# Editing an antibody Fv against a retrotransposon gag domain-containing protein

The target is the retrotransposon gag domain-containing protein of *Austropuccinia psidii* MF-1.

Target sequence: MKVLEFFDGTQPFKVRSFIQSCQLIFHNDPENFSQDGKKVLYATSFLIGRAAKWIEPYLPNLTNQDPNYLLNSWKLFESQLLTLFGDPSEVRKAESELDSLRMKEGGNVLLYIA

Starting Fv, with each chain numbered sequentially: VH: QVQLTESGPGLVAPSQSLSITCTVSGFSLSSFRLHWVRQPPGKGLEWLVVIIVEEHPQYNSALKSRLSISKDNSKSQVFLKMNSLQTDDTAMYYCARIRFGLYWGQGTTLTVSS VL: DIELTQSPATLSVTPGDSVSLSCRASQSVSDLLHWYQQKSHESPRLLIKYADELESGIPSRFSGSGSGTDFTLSINSVETEDFGMYFCQQSESLEFTFGGGTKLEIK

All structures here are computed, so every effect on binding is a prediction rather than a measurement.

## VH p.Ser30Thr and p.Arg99Phe

Threonine in CDR-H1 and phenylalanine in CDR-H3 give a predicted gain over the starting design. VH Arg99 lies against target Leu59, whereas Phe99 meets target Ala52, and VH Ser31 picks up target Leu41. VH position 30 makes no steady contact either way. An uncharged ring plausibly suits this nonpolar helical surface, although neither edit is tested alone. This mutant becomes the reference, the design on which further edits are made and judged.

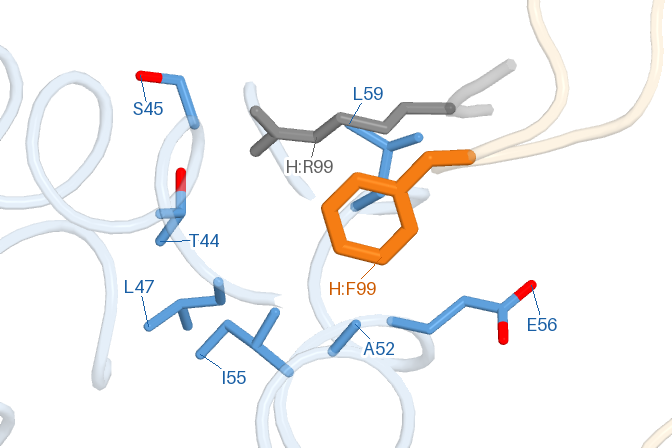
VH p.Arg99Phe near target Ala52 and Leu59, with the old side chain gray, the new one orange and target residues blue. Each close-up shows one of several predicted models, with close polar atoms joined by dashes; some don't hold up in repeat predictions, and the text doesn't count them.

## VH p.Val53Ile and VL p.Leu32Ser

These edits bring a large predicted loss. In the reference, VH Val53 (CDR-H2) rests on target Tyr42, Ser45 and Phe46, while VL Leu32 (CDR-L1) covers target Gly49, Arg50 and Lys53. The mutant cannot be placed reliably on the target. Isoleucine may crowd one patch, or serine may leave the other uncovered.

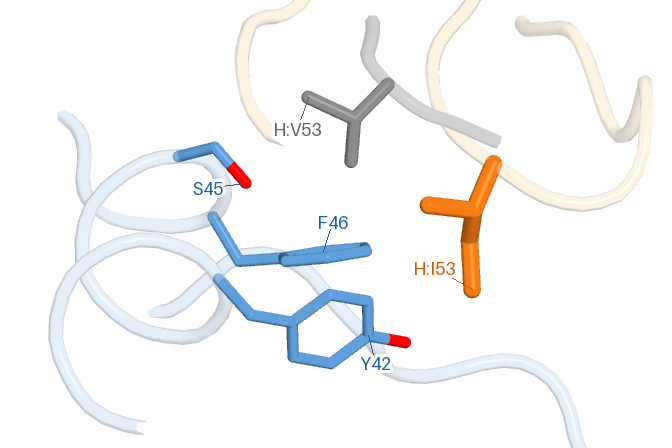
VH p.Val53Ile beside target Tyr42, Ser45 and Phe46.

## VH p.Ser31Arg and VL p.Tyr50Glu

Introducing these charges is expected to reduce affinity sharply. VH Ser31 touches target Leu41, and VL Tyr50 (CDR-L2) lies against target Lys53 and Glu56, hydrogen-bonding to the latter. No dependable complex emerges for the mutant, but glutamate would remove the ring and might repel target Glu56.

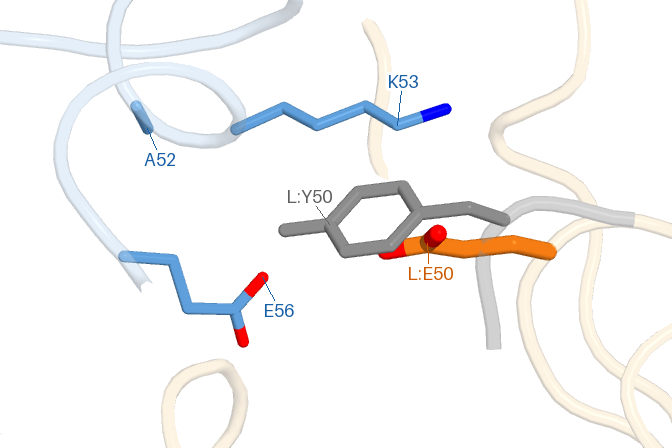
VL p.Tyr50Glu near target Ala52, Lys53 and Glu56.

## VH p.Glu54Met, p.Phe99Ile and p.Phe100Tyr; VL p.Tyr50Gln

The predicted effect of this set is strongly negative. It replaces VH Glu54, which hydrogen-bonds to target Tyr42, together with the rings facing the target helix from Ala52 to Leu59. The new contacts are too uncertain to show which edit matters most.

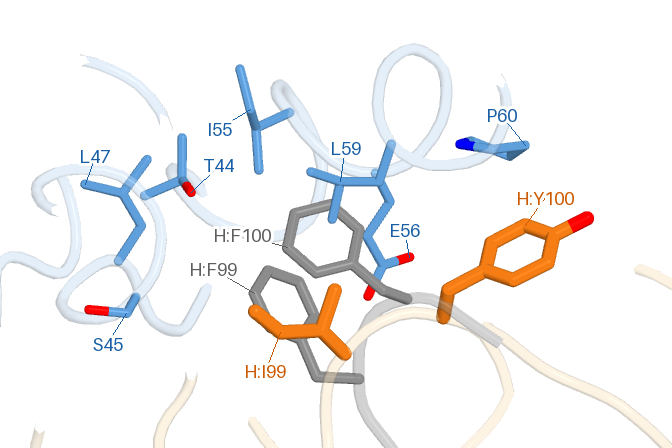
VH p.Phe100Tyr and p.Phe99Ile near target Ile55, Glu56 and Leu59.

## VH p.Phe99Leu and VL p.Glu92Arg

This pair leaves predicted affinity about the same, and the reference stands. VH Leu99 only grazes target Ala52 and Glu56, so looser nonpolar contact seems tolerable. VL position 92 (CDR-L3) hardly reaches the target with either charge.

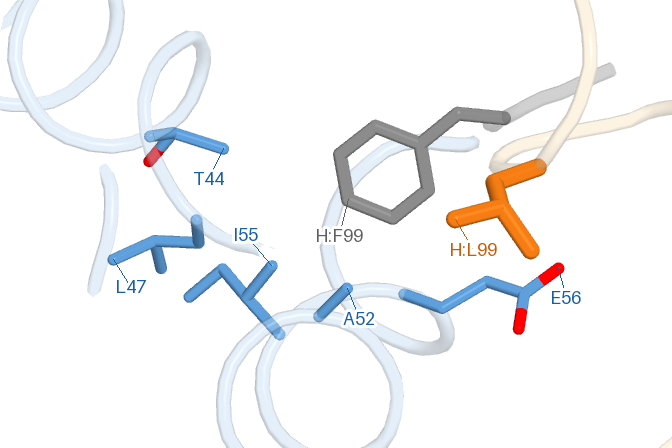
VH p.Phe99Leu beside target Ala52 and Glu56.

## VH p.Arg33Met and p.Phe100Val

A predicted loss follows these edits. VH Arg33 (CDR-H1) hydrogen-bonds to the backbone of target Leu47, whereas methionine simply leans on target Ser45. VH Val100 keeps target Glu56 and Leu59 but trades Ile55 for Pro60. The missing hydrogen bond is a likely cost, since methionine's side chain has no donor.

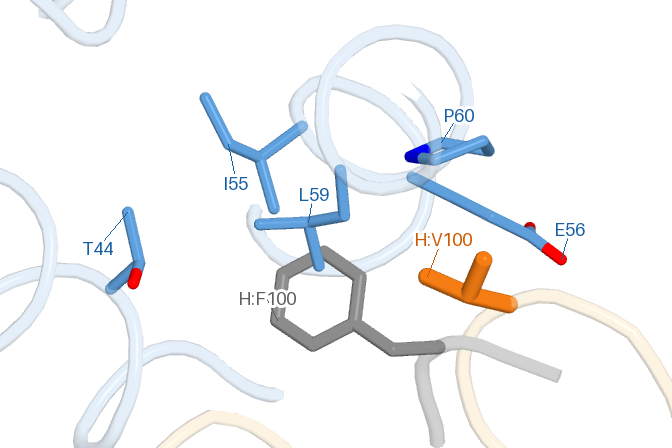
VH p.Phe100Val near target Glu56, Leu59 and Pro60.

## VH p.Arg33Asp and VL p.Leu94Asn

Aspartate and asparagine here are expected to reduce affinity greatly. The mutant's placement is unresolved, so only the old contacts offer clues. Aspartate cannot replace arginine as a donor to the target Leu47 backbone, and polar asparagine seems ill suited to target Phe6 and Ile48, which VL Leu94 (CDR-L3) covers.

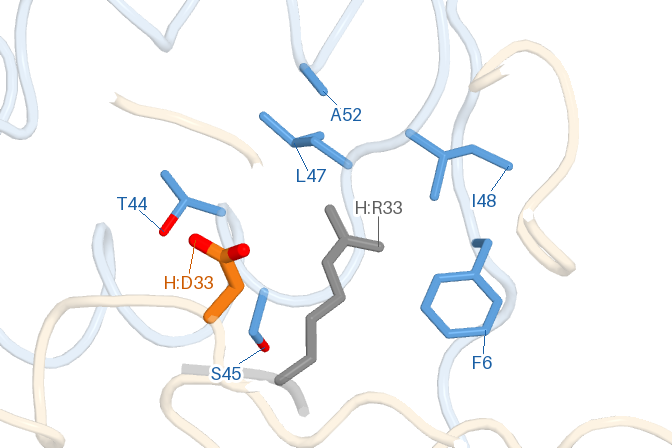
VH p.Arg33Asp near target Ser45 and Leu47.

## VH p.Ile52Phe and VL p.Glu92Leu

For this pair the predicted effect is negative. VH Ile52 (CDR-H2) contacts target Phe6 and Phe46, but phenylalanine retains only Phe6. VH Ser31 also loses target Leu41, and VH Val53 loses target Tyr42, suggesting that the bulkier ring displaces its neighbours. VL position 92 remains peripheral.

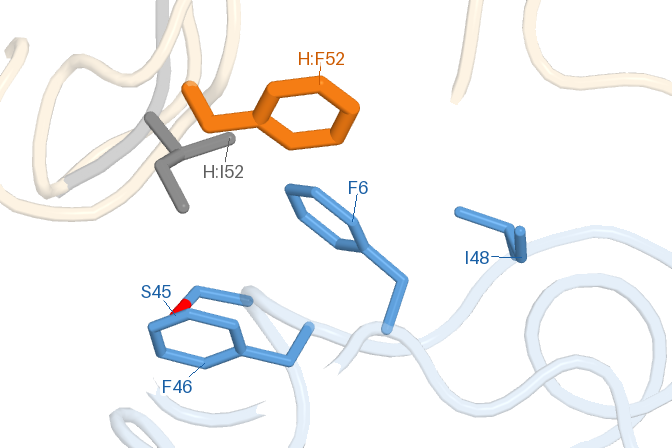
VH p.Ile52Phe beside target Phe6 and Phe46.

## VH p.Ser31Asp, p.Phe32Leu and p.Phe100Met; VL p.Leu94Trp

Together these edits are predicted to be about neutral and are not kept. VH Asp31 still meets target Leu41, and VL Trp94 still covers target Phe6 and Ile48. VH Leu32 gives up target Leu62, while VH Met100 holds target Leu59 but releases Ile55 and Glu56. Those lost contacts may be dispensable, or offset by the other edits.

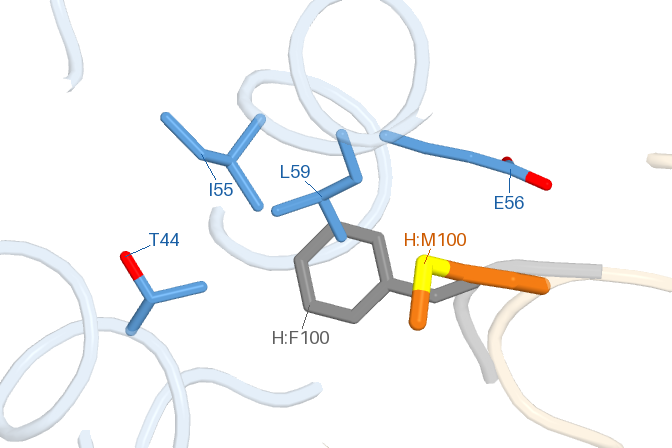
VH p.Phe100Met near target Ile55, Glu56 and Leu59.

## VH p.Phe99Trp and p.Gly101Ser; VL p.Tyr50Trp and p.Leu94Tyr

This combination yields a predicted loss. VH Trp99 exchanges target Ala52 for Thr44 and Leu59, VH Ser101 makes no steady contact, and VL Tyr94 loses target Ile48. VL Trp50 preserves the hydrogen bond to target Glu56, which VL Lys49 now also touches. The larger rings may fit less well collectively.

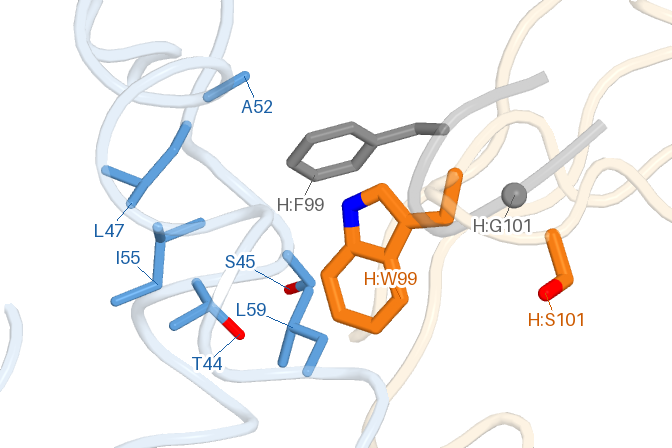
VH p.Phe99Trp and p.Gly101Ser near target Thr44, Ala52 and Leu59.

## VH p.Phe32Leu and VL p.Tyr50Leu

Leucine at both sites produces a large predicted loss, with no trustworthy binding geometry. VH p.Phe32Leu appears in an earlier neutral mutant, so suspicion falls on VL Leu50. It has neither tyrosine's flat face for target Lys53 nor a donor for target Glu56.

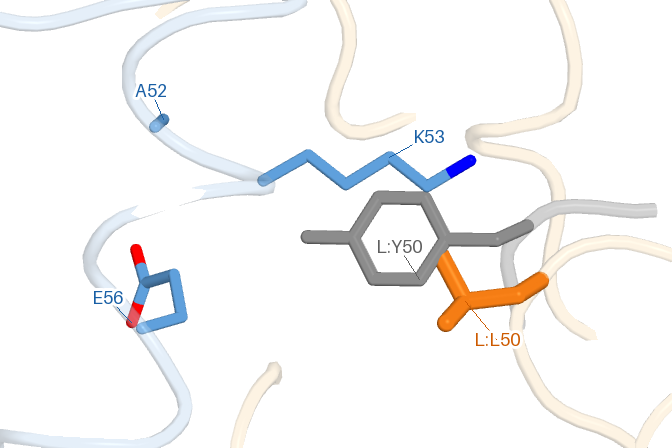
VL p.Tyr50Leu beside target Lys53 and Glu56.

## VH p.Phe99Tyr and VL p.Glu92Tyr

The two tyrosines are expected to reduce affinity. VH Tyr99 keeps target Ala52 and adds both Ile48 and a hydrogen bond to the Gly49 backbone, while VL Tyr92 stays marginal. Elsewhere, VH His56 loses target Val3. These contacts do not clearly explain the result, and an added hydrogen bond is no guarantee of a gain.

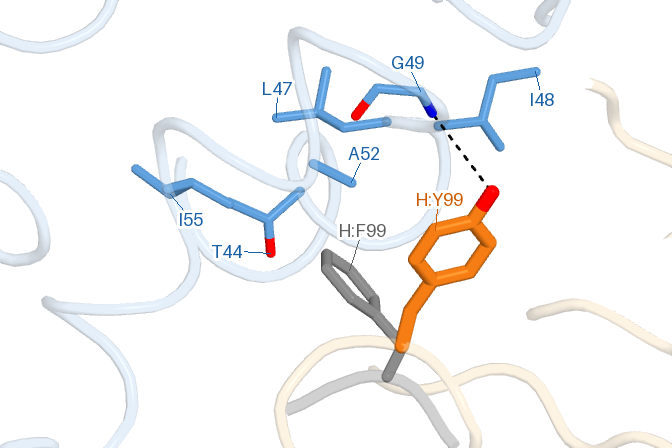
VH p.Phe99Tyr near target Ile48, Gly49 and Ala52.

## VH p.Ile52Val and p.Phe100Gly

Shrinking both residues has a positive predicted effect, and the mutant becomes the reference. VH Val52 retains target Phe6 and Phe46, while VH Gly100 only skims target Glu56 and Leu59. Neighbouring VH Phe99 now reaches target Thr44, Ile55 and Leu59 as well as Ala52. Removing one ring may let the other settle against the helix, though valine could also contribute.

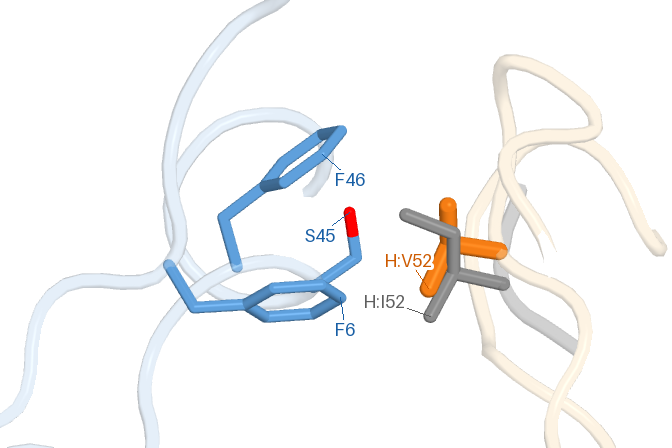
VH p.Ile52Val beside target Phe6, Ser45 and Phe46.

## VH p.Arg33His and p.Phe99Tyr; VL p.Asp31Lys and p.Tyr50Pro

A large predicted loss accompanies these edits, and the mutant finds no convincing position on the target. In the reference, VH Arg33 bonds to the backbone of target Ser45 and Leu47, and VL Asp31 (CDR-L1) forms a salt bridge with target Lys53. Histidine may fall short of that backbone, and lysine invites repulsion. Proline also removes the VL Tyr50 hydroxyl that bonds to target Glu56.

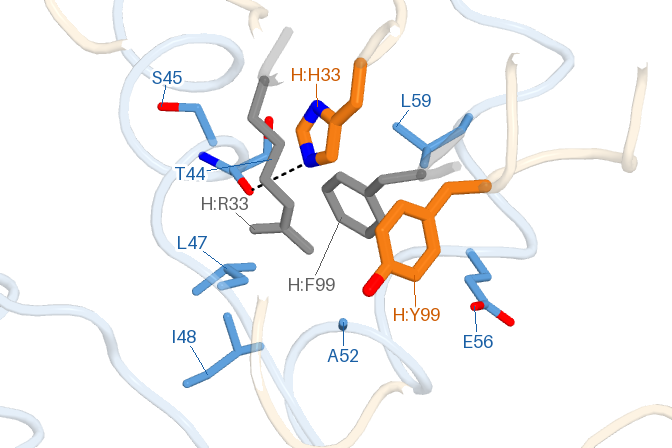
VH p.Phe99Tyr and p.Arg33His near target Ser45, Leu47 and Ala52.

## VH p.Ser31Asn and p.Glu54Gly

Predicted affinity is essentially unchanged by this pair, so the reference stays. VH Asn31 keeps the contact with target Leu41. VH Gly54 forfeits the hydrogen bond to target Tyr42, and VH Val53 loses target Phe46, apparently at little net cost.

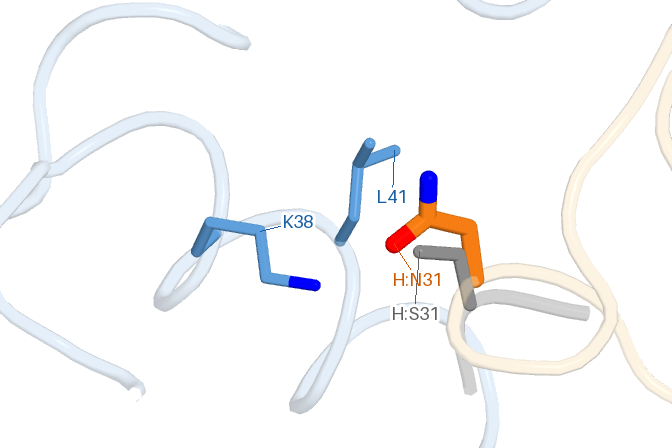
VH p.Ser31Asn near target Lys38 and Leu41.

## VH p.Ser31Asn, p.Glu54Gly and p.Gln58Gly; VL p.Glu92Lys

These four edits are expected to enhance affinity, and all enter the reference. VH Asn31 now spans target Leu41 and Leu62. VH Thr30 gains a hydrogen bond to target Lys38, VH Arg33 settles on target Ser45, and VH Val50 meets target Phe6.

Only VH Gly58 (CDR-H2) and VL Lys92 distinguish this mutant from the previous one. Both scarcely touch the target, so the benefit is probably indirect, perhaps through a shift in the loops.

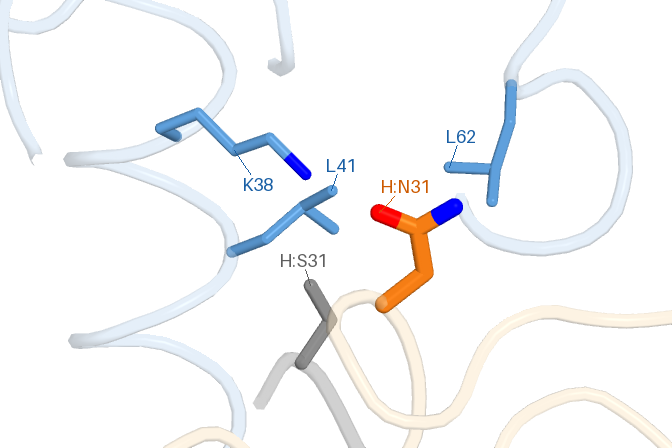
VH p.Ser31Asn with target Lys38, Leu41 and Leu62.

## VH p.Phe32Val and p.Arg33Ser

Shortening these CDR-H1 neighbours has a strongly negative predicted effect. VH Val32 loses target Leu62, and VH Ser33 loses the bonds to the target Ser45 and Leu47 backbone. The Fv shifts, and hydrogen bonds from VH Thr30 to target Lys38 and from VH Gly100 to target Glu56 disappear. The original pair may therefore anchor the wider interface.

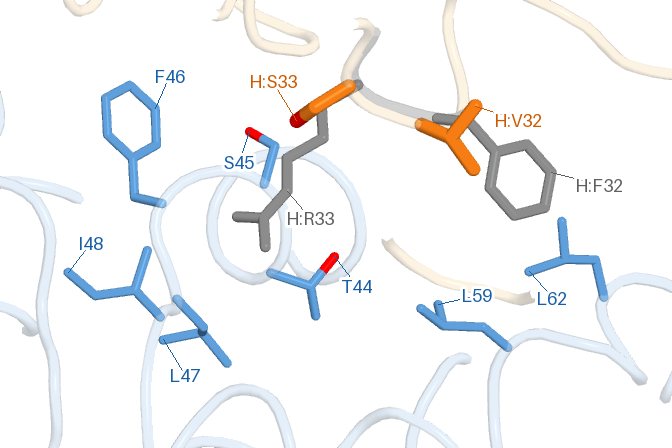
VH p.Arg33Ser and p.Phe32Val near target Ser45, Leu47 and Leu62.

## VH p.Leu102Asn and VL p.Glu53Thr

This pair gives a predicted gain and is retained. VH position 102 (CDR-H3) has no steady target contact before or after, and VL Thr53 (CDR-L2) drops a faint one with target Lys53. VL Asp31 now nestles against that lysine, but the contacts otherwise leave the gain unexplained.

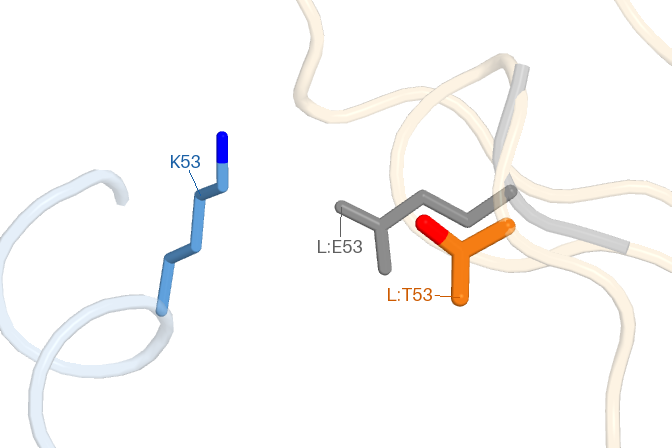
VL p.Glu53Thr near target Lys53.

## The accumulated edits

The last mutant is the best overall, with a large predicted gain over the start and a confidently modelled interface. It carries VH p.Ser30Thr, p.Ser31Asn, p.Ile52Val, p.Glu54Gly, p.Gln58Gly, p.Arg99Phe, p.Phe100Gly and p.Leu102Asn, plus VL p.Glu53Thr and p.Glu92Lys.

Final Fv: VH: QVQLTESGPGLVAPSQSLSITCTVSGFSLTNFRLHWVRQPPGKGLEWLVVIVVGEHPGYNSALKSRLSISKDNSKSQVFLKMNSLQTDDTAMYYCARIFGGNYWGQGTTLTVSS VL: DIELTQSPATLSVTPGDSVSLSCRASQSVSDLLHWYQQKSHESPRLLIKYADTLESGIPSRFSGSGSGTDFTLSINSVETEDFGMYFCQQSKSLEFTFGGGTKLEIK

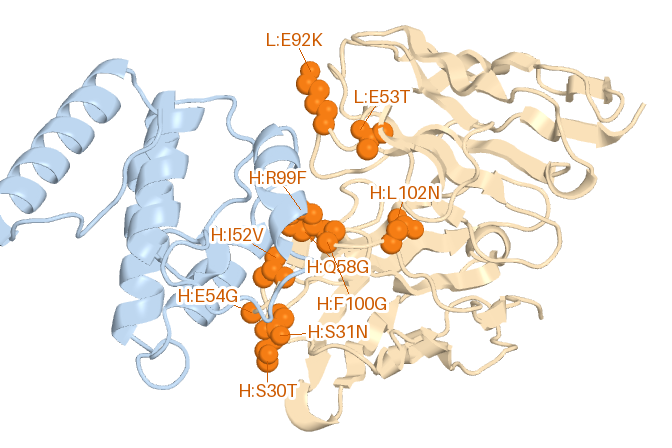
The final complex, with the target pale blue, the binder pale orange and side chains that differ from the start as orange spheres.

## What the predictions favor

The predictions favor a conserved set of polar anchors. VH Arg33 supplies a long donor to the target Ser45 and Leu47 backbone, and VL Tyr50 offers a ring to target Lys53 and a hydroxyl to Glu56. Every mutant replacing either shows a predicted loss, though always alongside other edits. VL Asp31 pairs its charge with target Lys53, VL Ser91 bonds backbone to backbone with target Gly49, and the small polar VH Thr30 and Asn31 bond to target Lys38.

Around these anchors, the models prefer nonpolar side chains of the right size. VH Val50, Val52 and Val53, helped by VH His56, cover the target patch of Phe6, Tyr42, Ser45 and Phe46. VL Leu94 covers target Phe6 and Ile48, VL Leu32 lies over target Gly49, Arg50 and Lys53, and VH Phe32 meets target Leu62. VH Phe99 fits against target Ala52 and Leu59, with glycine beside it.

The predictions argue against removing the anchors, making the VL leucines polar, or adding bulk at VH positions 52, 53 and 99, although each caution rests on edits made in combination.